# Side-chain edits in a minibinder against a TFIIS-type domain protein

The target was a TFIIS-type domain-containing protein from Lentisphaerota.

Target sequence: MPDKTEAISAEKKRSYLRHGGKCPYCGSESITGESVDIEGTGASQEVSCKECGRSWRDVYRLVNVEEVV

Starting minibinder: SPTHHALLVRVGDNWIYLDYIFDPKTGKVEIKSMKMIYKDGSESEFSNPTASFDKKKDRTVAIGTDERSFKRYLIVIQNGIIMVFEQPVDNN

Modelled complex:
Amino acid sequence: MPDKTEAISAEKKRSYLRHGGKCPYCGSESITGESVDIEGTGASQEVSCKECGRSWRDVYRLVNVEEVV
Amino acid sequence: SPTHHALLVRVGDNWIYLDYIFDPKTGKVEIKSMKMIYKDGSESEFSNPTASFDKKKDRTVAIGTDERSFKRYLIVIQNGIIMVFEQPVDNN
């Protein structure tokens, strides 16, 4: 099993960012996300793959805020 | 009893439409529709939309990927406001 500290290649990272929903390491669709962390203008979510056991963190940036109507 | 929510939130020149049902008994959120509406009036579905409710924070979160742009968005509804987050895209 690859080390959990193994870097994601630039090609795999682009594919993950483009297609989402699949583990960037093994391609499995069996991925699950933890609760979302929100700090300032950033948000992140730890995501793990049930097939290969690796995890990563999806990172997001705030782009708009509105009142609920 | 379950409540029905529909919102339209601006992202750049476009809008995200999110329609969901919240069940306060179970804390379950069911997405009925999540799509991008572009300024030219065309629409794109979000793939693999997910939603959840965090009772401690009184926070609803929806995540989906726009099938046209492949960009992922995270929408947070909390304290009477909607926050829209976007996953950065690496162009290299």

All structures and outcomes were computed, and none was measured experimentally.

## Round 1: p.Ile81Leu

Of the starting design, which served as the first reference, and the p.Ile81Leu variant, neither was predicted to be the better binder. In binder strand 8, Ile81 only grazed the target stretch from Val65 to Val68. Leucine rested more fully on Val65 and Glu67, and binder Met83 reached Val65, but this extra packing brought no clear benefit. The edit was not kept.

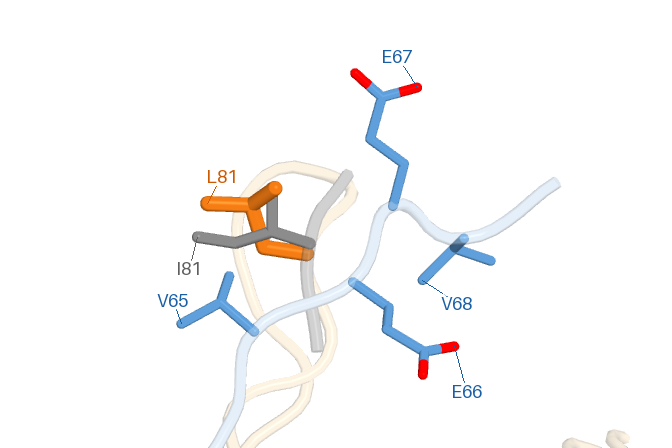
Binder edit p.Ile81Leu, with the old side chain in gray, the new one in orange and target Val65 to Val68 in blue. These views use one predicted model apiece and draw its polar contacts as dashes; some don't hold up in repeat predictions, and the text doesn't count them.

## Round 2: p.Glu86Gln

In silico, p.Glu86Gln left affinity essentially unaltered, and the reference stood. Both residues, in strand 8, made a backbone hydrogen bond with target Arg61 and lay against target Val63. Neither interaction required a negative charge, which probably explained why the similarly shaped amide was tolerated.

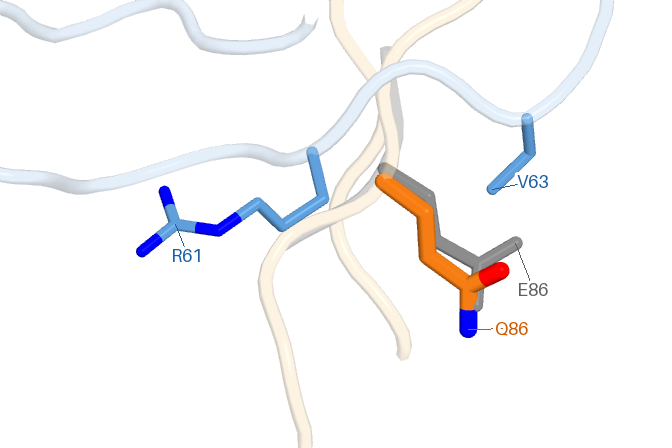
Binder edit p.Glu86Gln with target Arg61 and Val63.

## Round 3: p.Leu74Asn and p.Ile82Met

Together, p.Leu74Asn and p.Ile82Met appeared to impair predicted binding and were discarded. Leu74, in strand 7, had covered target Val36 and Tyr60, whereas asparagine reached only Tyr60. Met82, in strand 8, preserved the backbone bond with target Glu66 and the packing on Val68. Placing a polar group at a hydrophobic patch was a plausible cause, although neither edit was tested alone.

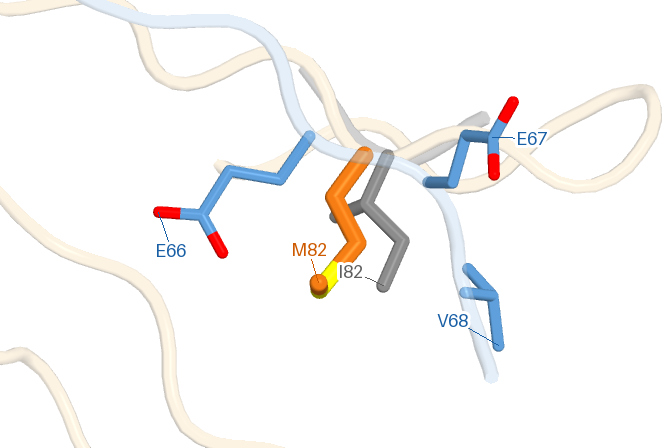
Binder edit p.Ile82Met with target Glu66, Glu67 and Val68.

## Round 4: p.Phe85Tyr

The models ranked the reference and the p.Phe85Tyr variant about equally, so the reference was retained. In strand 8, Phe85 lay across target Gly42, Ala43, Tyr60, Arg61 and Leu62. Tyrosine preserved this footprint, touched Thr41 and hydrogen bonded to the Gly40 backbone. Nearby packing shifted, with binder Leu74 trading target Val36 for Ala43, so gains and losses may have cancelled.

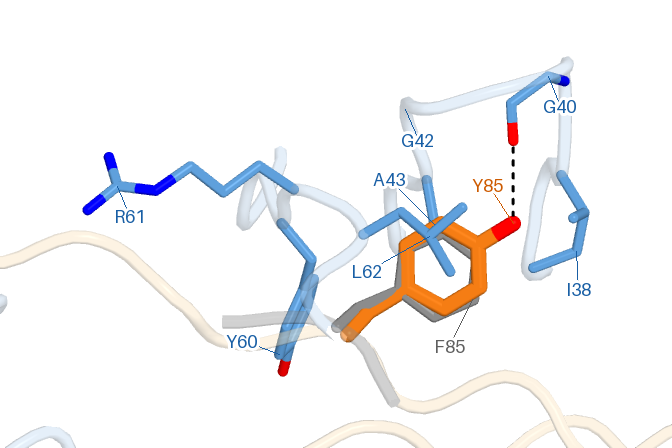
Binder edit p.Phe85Tyr among target Ile38, Gly40, Gly42, Ala43, Tyr60, Arg61 and Leu62.

## Round 5: p.Gln87Arg

The edit p.Gln87Arg was expected to raise affinity, and the variant became the reference. Gln87, in strand 8, had rested on target Leu17 and Tyr60. Arginine kept those contacts, hydrogen bonded to target Tyr16 and formed a salt bridge with target Asp58, which binder Arg72 gave up. Binder Asp90 also paired with target Arg18. A long aliphatic stem with a charged tip seemed to suit this partly hydrophobic, partly polar site.

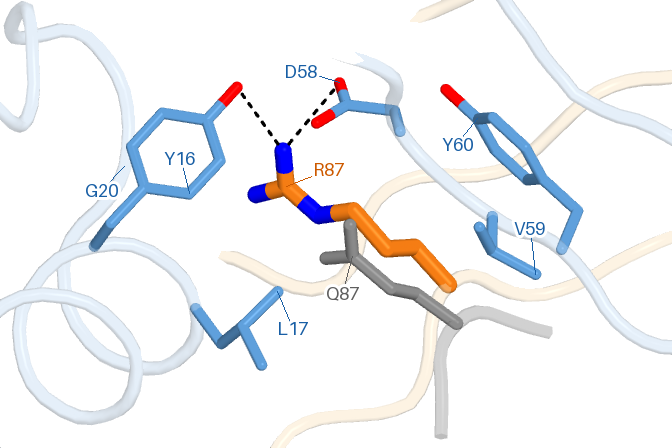
Binder edit p.Gln87Arg with target Tyr16, Leu17, Asp58 and Tyr60.

## Round 6: p.Ile81Leu and p.Asp90Pro

The combination of p.Ile81Leu and p.Asp90Pro appeared to improve modelled binding, and both edits were carried into the new reference. Leu81 again settled on target Val65 and Glu67. In the loop after strand 8, Pro90 replaced the salt bridge to target Arg18 with packing against helical Arg14, Leu17 and Arg18. Elsewhere, binder Arg59 and Val61 engaged target Val36, and binder Met83 reached Ile38.

Because Leu81 had been neutral in round 1, proline was the likelier contributor, perhaps by stiffening the loop against the helix. It was not tested alone, however, and the background now included Arg87.

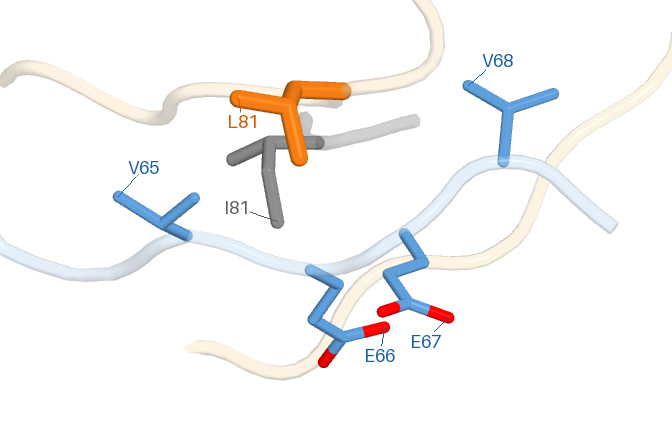
Binder edit p.Ile81Leu beside target Val65 to Val68.

## Round 7: p.Val76Ile

Neither the reference nor the p.Val76Ile variant emerged as the better predicted binder, and valine was retained. Both β-branched side chains sat against target Ile38 from strand 7. The additional carbon was accommodated but found no new partner.

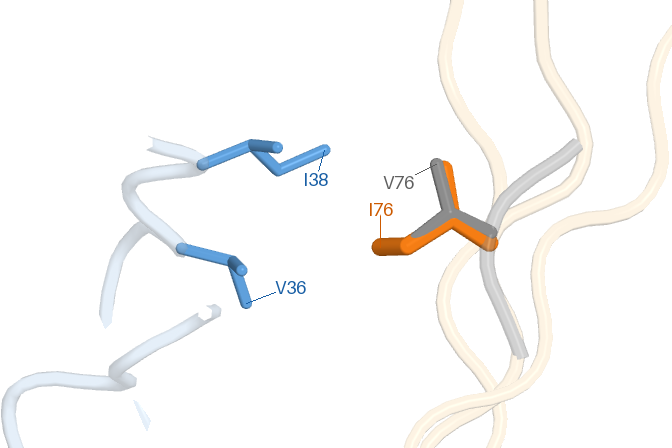
Binder edit p.Val76Ile with target Val36 and Ile38.

## Round 8: p.Ile63Gly and p.Ile77Trp

In silico, p.Ile63Gly with p.Ile77Trp sharply lowered affinity, and the pair was dropped. Ile63, in strand 6, had only brushed target Gln45 and Tyr60, and Ile77, in strand 7, had brushed Val68. Neither replacement made lasting contact, and binder Met83 lost target Ile38 and Val65. The direct losses seemed too small to explain the result. Glycine favors strands poorly and tryptophan is bulky, so either might have disturbed the binder's own sheet.

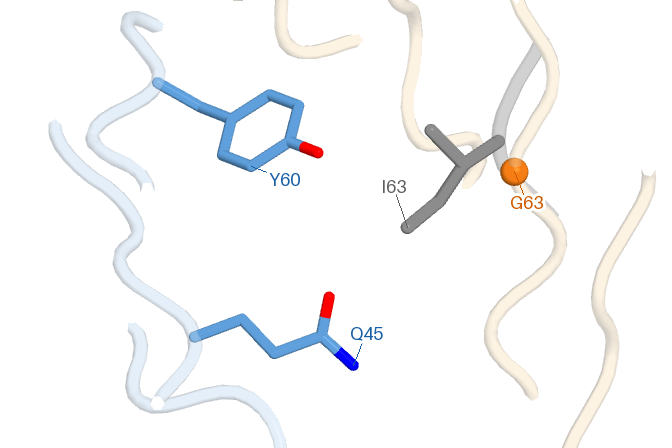
Binder edit p.Ile63Gly with target Gln45 and Tyr60.

## Round 9: p.Ile63Pro and p.Gly80Tyr

The pair p.Ile63Pro and p.Gly80Tyr appeared to impair predicted binding severely and was rejected. The variant could not be placed reliably on the target, leaving its contacts unknown. In the reference, Gly80 sat in the loop before strand 8 and made a backbone bond with target Val68, possibly in a conformation unsuited to larger residues. Proline, which lacks an amide hydrogen, could equally have disrupted strand 6.

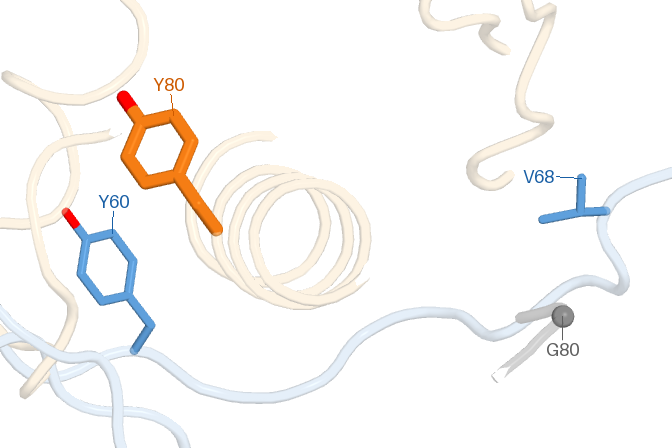
Binder edit p.Gly80Tyr with target Tyr60 and Val68, the variant overlaid on the earlier design's pose.

## Round 10: p.Arg59Trp and p.Pro90Tyr

Against the variant carrying p.Arg59Trp and p.Pro90Tyr, the reference remained by far the better predicted binder. In strand 6, Trp59 still touched target Ile38 but lacked arginine's hydrogen bond to the Val36 backbone. Tyr90 kept only Leu17 of proline's helical partners, and binder Val89 left target Arg18. Contacts thinned at both sites, so the loss could not be assigned to either aromatic residue.

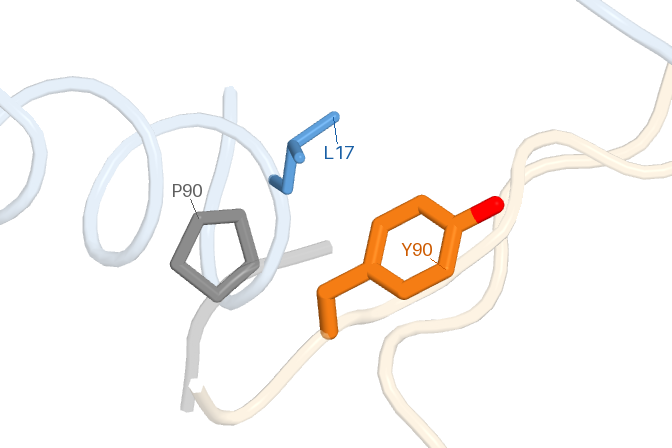
Binder edit p.Pro90Tyr with target Leu17, the old binder overlaid on the new pose.

## Round 11: p.Gly80Leu and p.Glu86Thr

Computed affinity fell steeply with p.Gly80Leu and p.Glu86Thr, and neither was kept. No trustworthy binding pose emerged. Both original residues had made backbone bonds to the target, Gly80 with Val68 and Glu86 with Arg61. Since threonine generally suits strands, and round 9 had also lost its pose when Gly80 was replaced, glycine's removal was the stronger suspect, though it was never isolated.

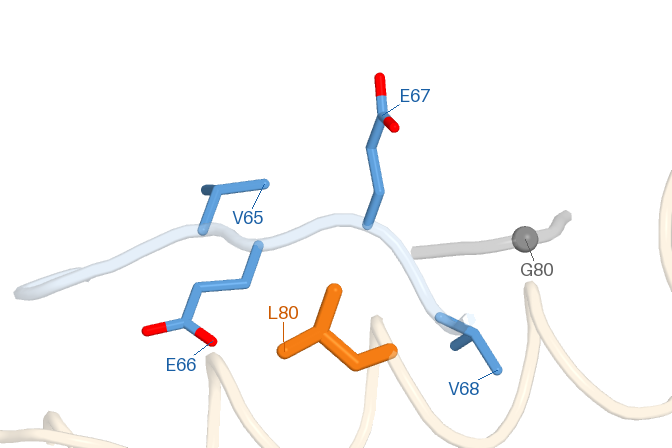
Binder edit p.Gly80Leu with target Val65 to Val68, the variant overlaid on the earlier design's pose.

## Round 12: p.Arg10Asn and p.Asn48Phe

The edits p.Arg10Asn and p.Asn48Phe appeared to weaken modelled binding, and the reference stood. In strand 1, Asn10 maintained arginine's backbone hydrogen bonds to target Asn64 and Glu66. Loop residue Asn48 had grazed target His19, while phenylalanine found no stable partner. Binder Arg59 and Val61 also lost target Val36, suggesting an indirect effect that the local contacts did not explain.

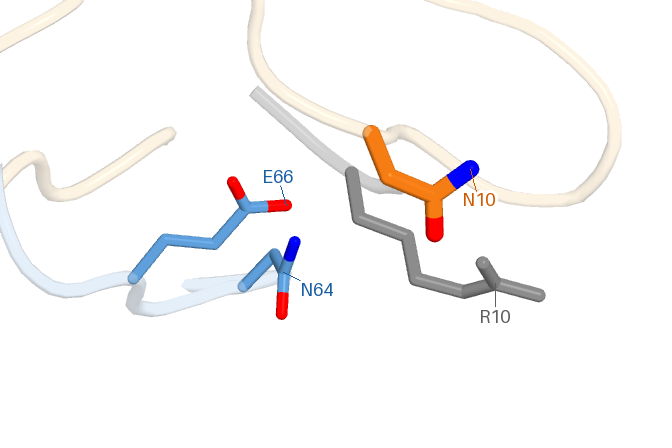
Binder edit p.Arg10Asn with target Asn64 and Glu66.

## Round 13: p.Val9Ile

Predictions did not separate the p.Val9Ile variant from the reference, which was retained. Val9, in strand 1, rested on target Glu66, whereas isoleucine made only glancing contact. Binder Val84 gained target Asn64 while binder Leu81 lost Val65. These small rearrangements suggested that the site tolerated a slightly larger aliphatic residue.

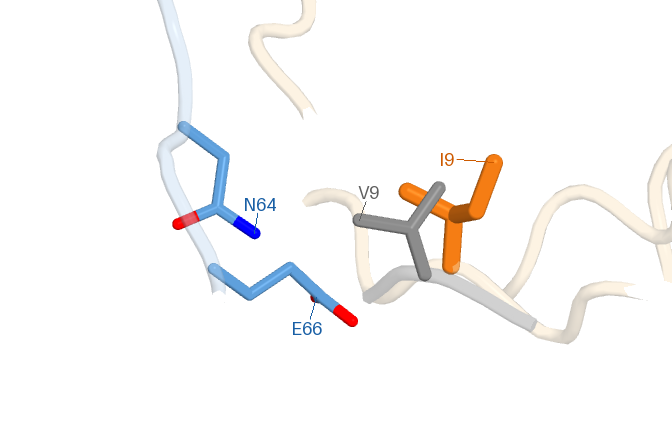
Binder edit p.Val9Ile with target Asn64 and Glu66.

## Round 14: p.Val9Lys and p.Ile82Arg

In silico, p.Val9Lys with p.Ile82Arg greatly reduced affinity, and both were discarded. Lys9 added a salt bridge to target Glu66, and Arg82 kept isoleucine's contacts with target Glu66 and Val68. However, binder Arg10 lost its backbone bond to Glu66, and binder Arg59 and Val61 left target Val36. The new charges may have unsettled this edge of the interface, and the salt bridge did not compensate.

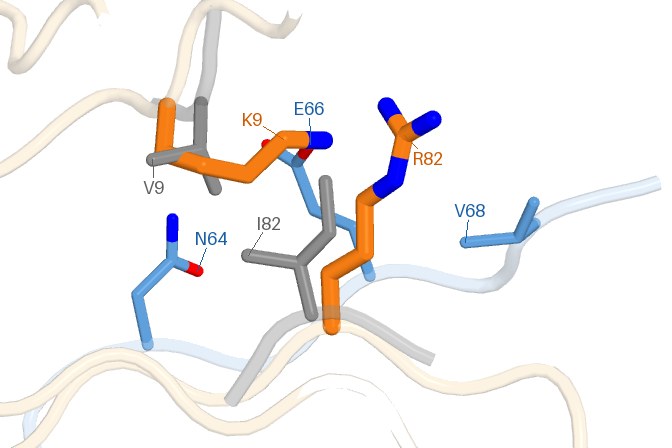
Binder edits p.Ile82Arg and p.Val9Lys with target Asn64, Glu66 and Val68.

## Round 15: p.Arg59Asp and p.Glu86Phe

Combining p.Arg59Asp and p.Glu86Phe appeared to impair predicted binding, so the reference was unchanged. The short, acidic Asp59 lost both the hydrogen bond to target Val36 and the packing on Ile38. Binder Met83 and Phe85 also left Ile38. Phe86 reproduced glutamate's contacts with target Arg61 and Val63, which pointed toward position 59 without proving it responsible.

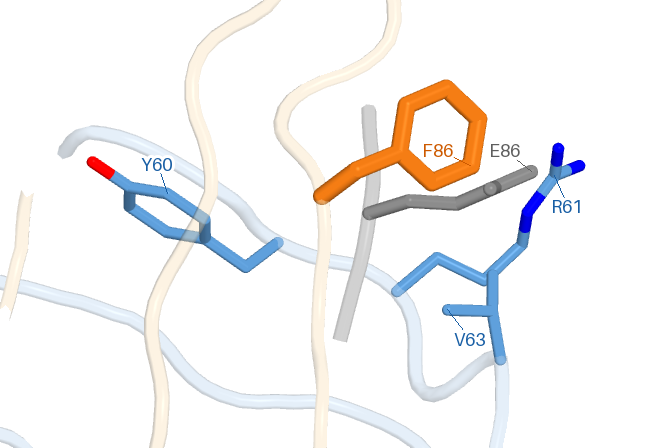
Binder edit p.Glu86Phe with target Tyr60, Arg61 and Val63.

## Round 16: p.Arg10Tyr and p.Ile82His

The reference was predicted to bind better than the variant with p.Arg10Tyr and p.Ile82His, and it was kept. Tyr10 preserved the backbone bonds to target Asn64 and Glu66, and His82 those to Glu66, along with the packing on Val68. Contacts at the edited sites thus offered no explanation. Farther away, binder Arg59 and Leu74 lost target Val36, and binder Met83 lost Ile38.

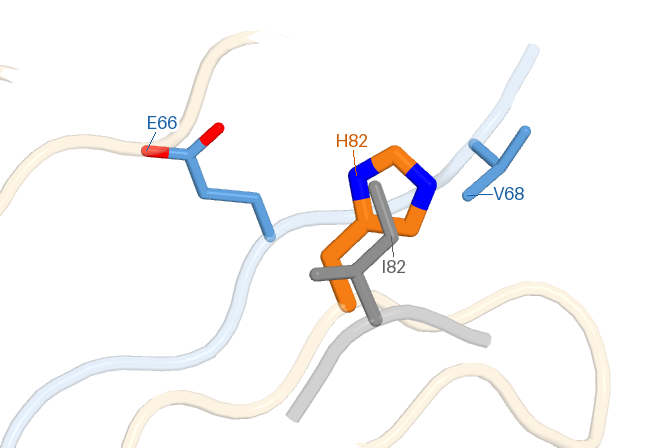
Binder edit p.Ile82His with target Glu66 and Val68.

## Round 17: p.Val9Ile and p.Asn48Leu

The pair p.Val9Ile and p.Asn48Leu was expected to lower affinity and was not adopted. Ile9 now lay against target Asn64 as well as Glu66, while Leu48 lost asparagine's faint contact with target His19. Because p.Val9Ile alone had been neutral on this reference, p.Asn48Leu was implicated, alone or in combination. As in round 12, a hydrophobic residue may have suited this loop poorly.

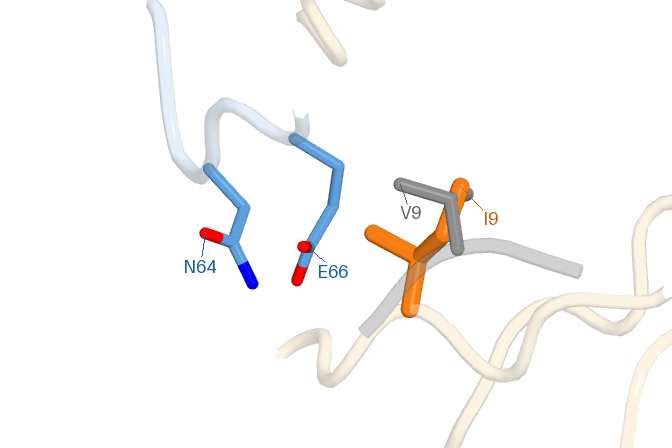
Binder edit p.Val9Ile with target Asn64 and Glu66.

## Final design

The best design was the round 6 reference, carrying p.Ile81Leu, p.Gln87Arg and p.Asp90Pro. It ranked far above the start, with a confidently predicted interface.

Final sequence: SPTHHALLVRVGDNWIYLDYIFDPKTGKVEIKSMKMIYKDGSESEFSNPTASFDKKKDRTVAIGTDERSFKRYLIVIQNGLIMVFERPVPNN

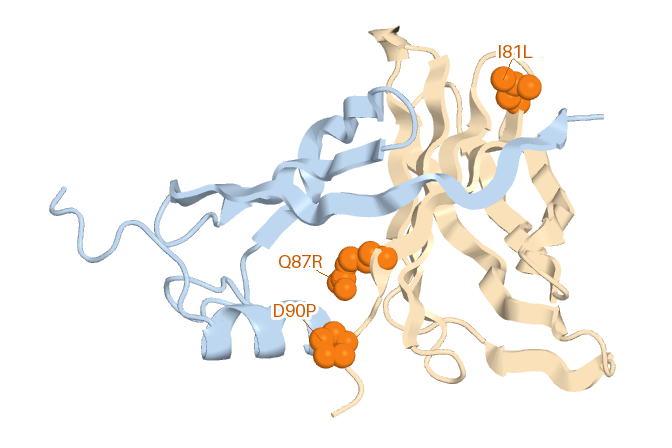
The final complex, with the target in pale blue, the binder in pale orange and side chains differing from the start as orange spheres.

## What the predictions favored

The modelled interface rested on strand pairing. Binder Gly80, Ile82, Val84 and Glu86 made backbone bonds along the target from Val68 to Arg61, supported by binder Arg10. Beside them, the predictions favored hydrophobic cover for target Val36, Ile38, Tyr60 and Leu62, supplied by binder Val61, Leu74, Val76, Met83 and Phe85, with Arg59 bonding to the Val36 backbone. Ile9, Ile76, Leu81, Tyr85 and Gln86 were each tolerated in the binder without clear benefit.

The gains came with edits near the target helix. The predictions favored arginine at binder position 87, against target Leu17 and Tyr60, and probably a compact proline at 90, against Arg14, Leu17 and Arg18. Arg87's salt bridge to target Asp58 was absent from the final model and returned in several poorer variants, so it was not a reliable guide.

The evidence on what to avoid came from paired edits and was less certain. In the binder, the predictions disfavored replacing Gly80, Arg10, Arg59 or Ile82, and introducing glycine or proline at 63, a polar residue at 74 or a hydrophobic one at 48. Overall, they favored preserving the paired strand and its hydrophobic flank while fitting the binder more closely to the helix.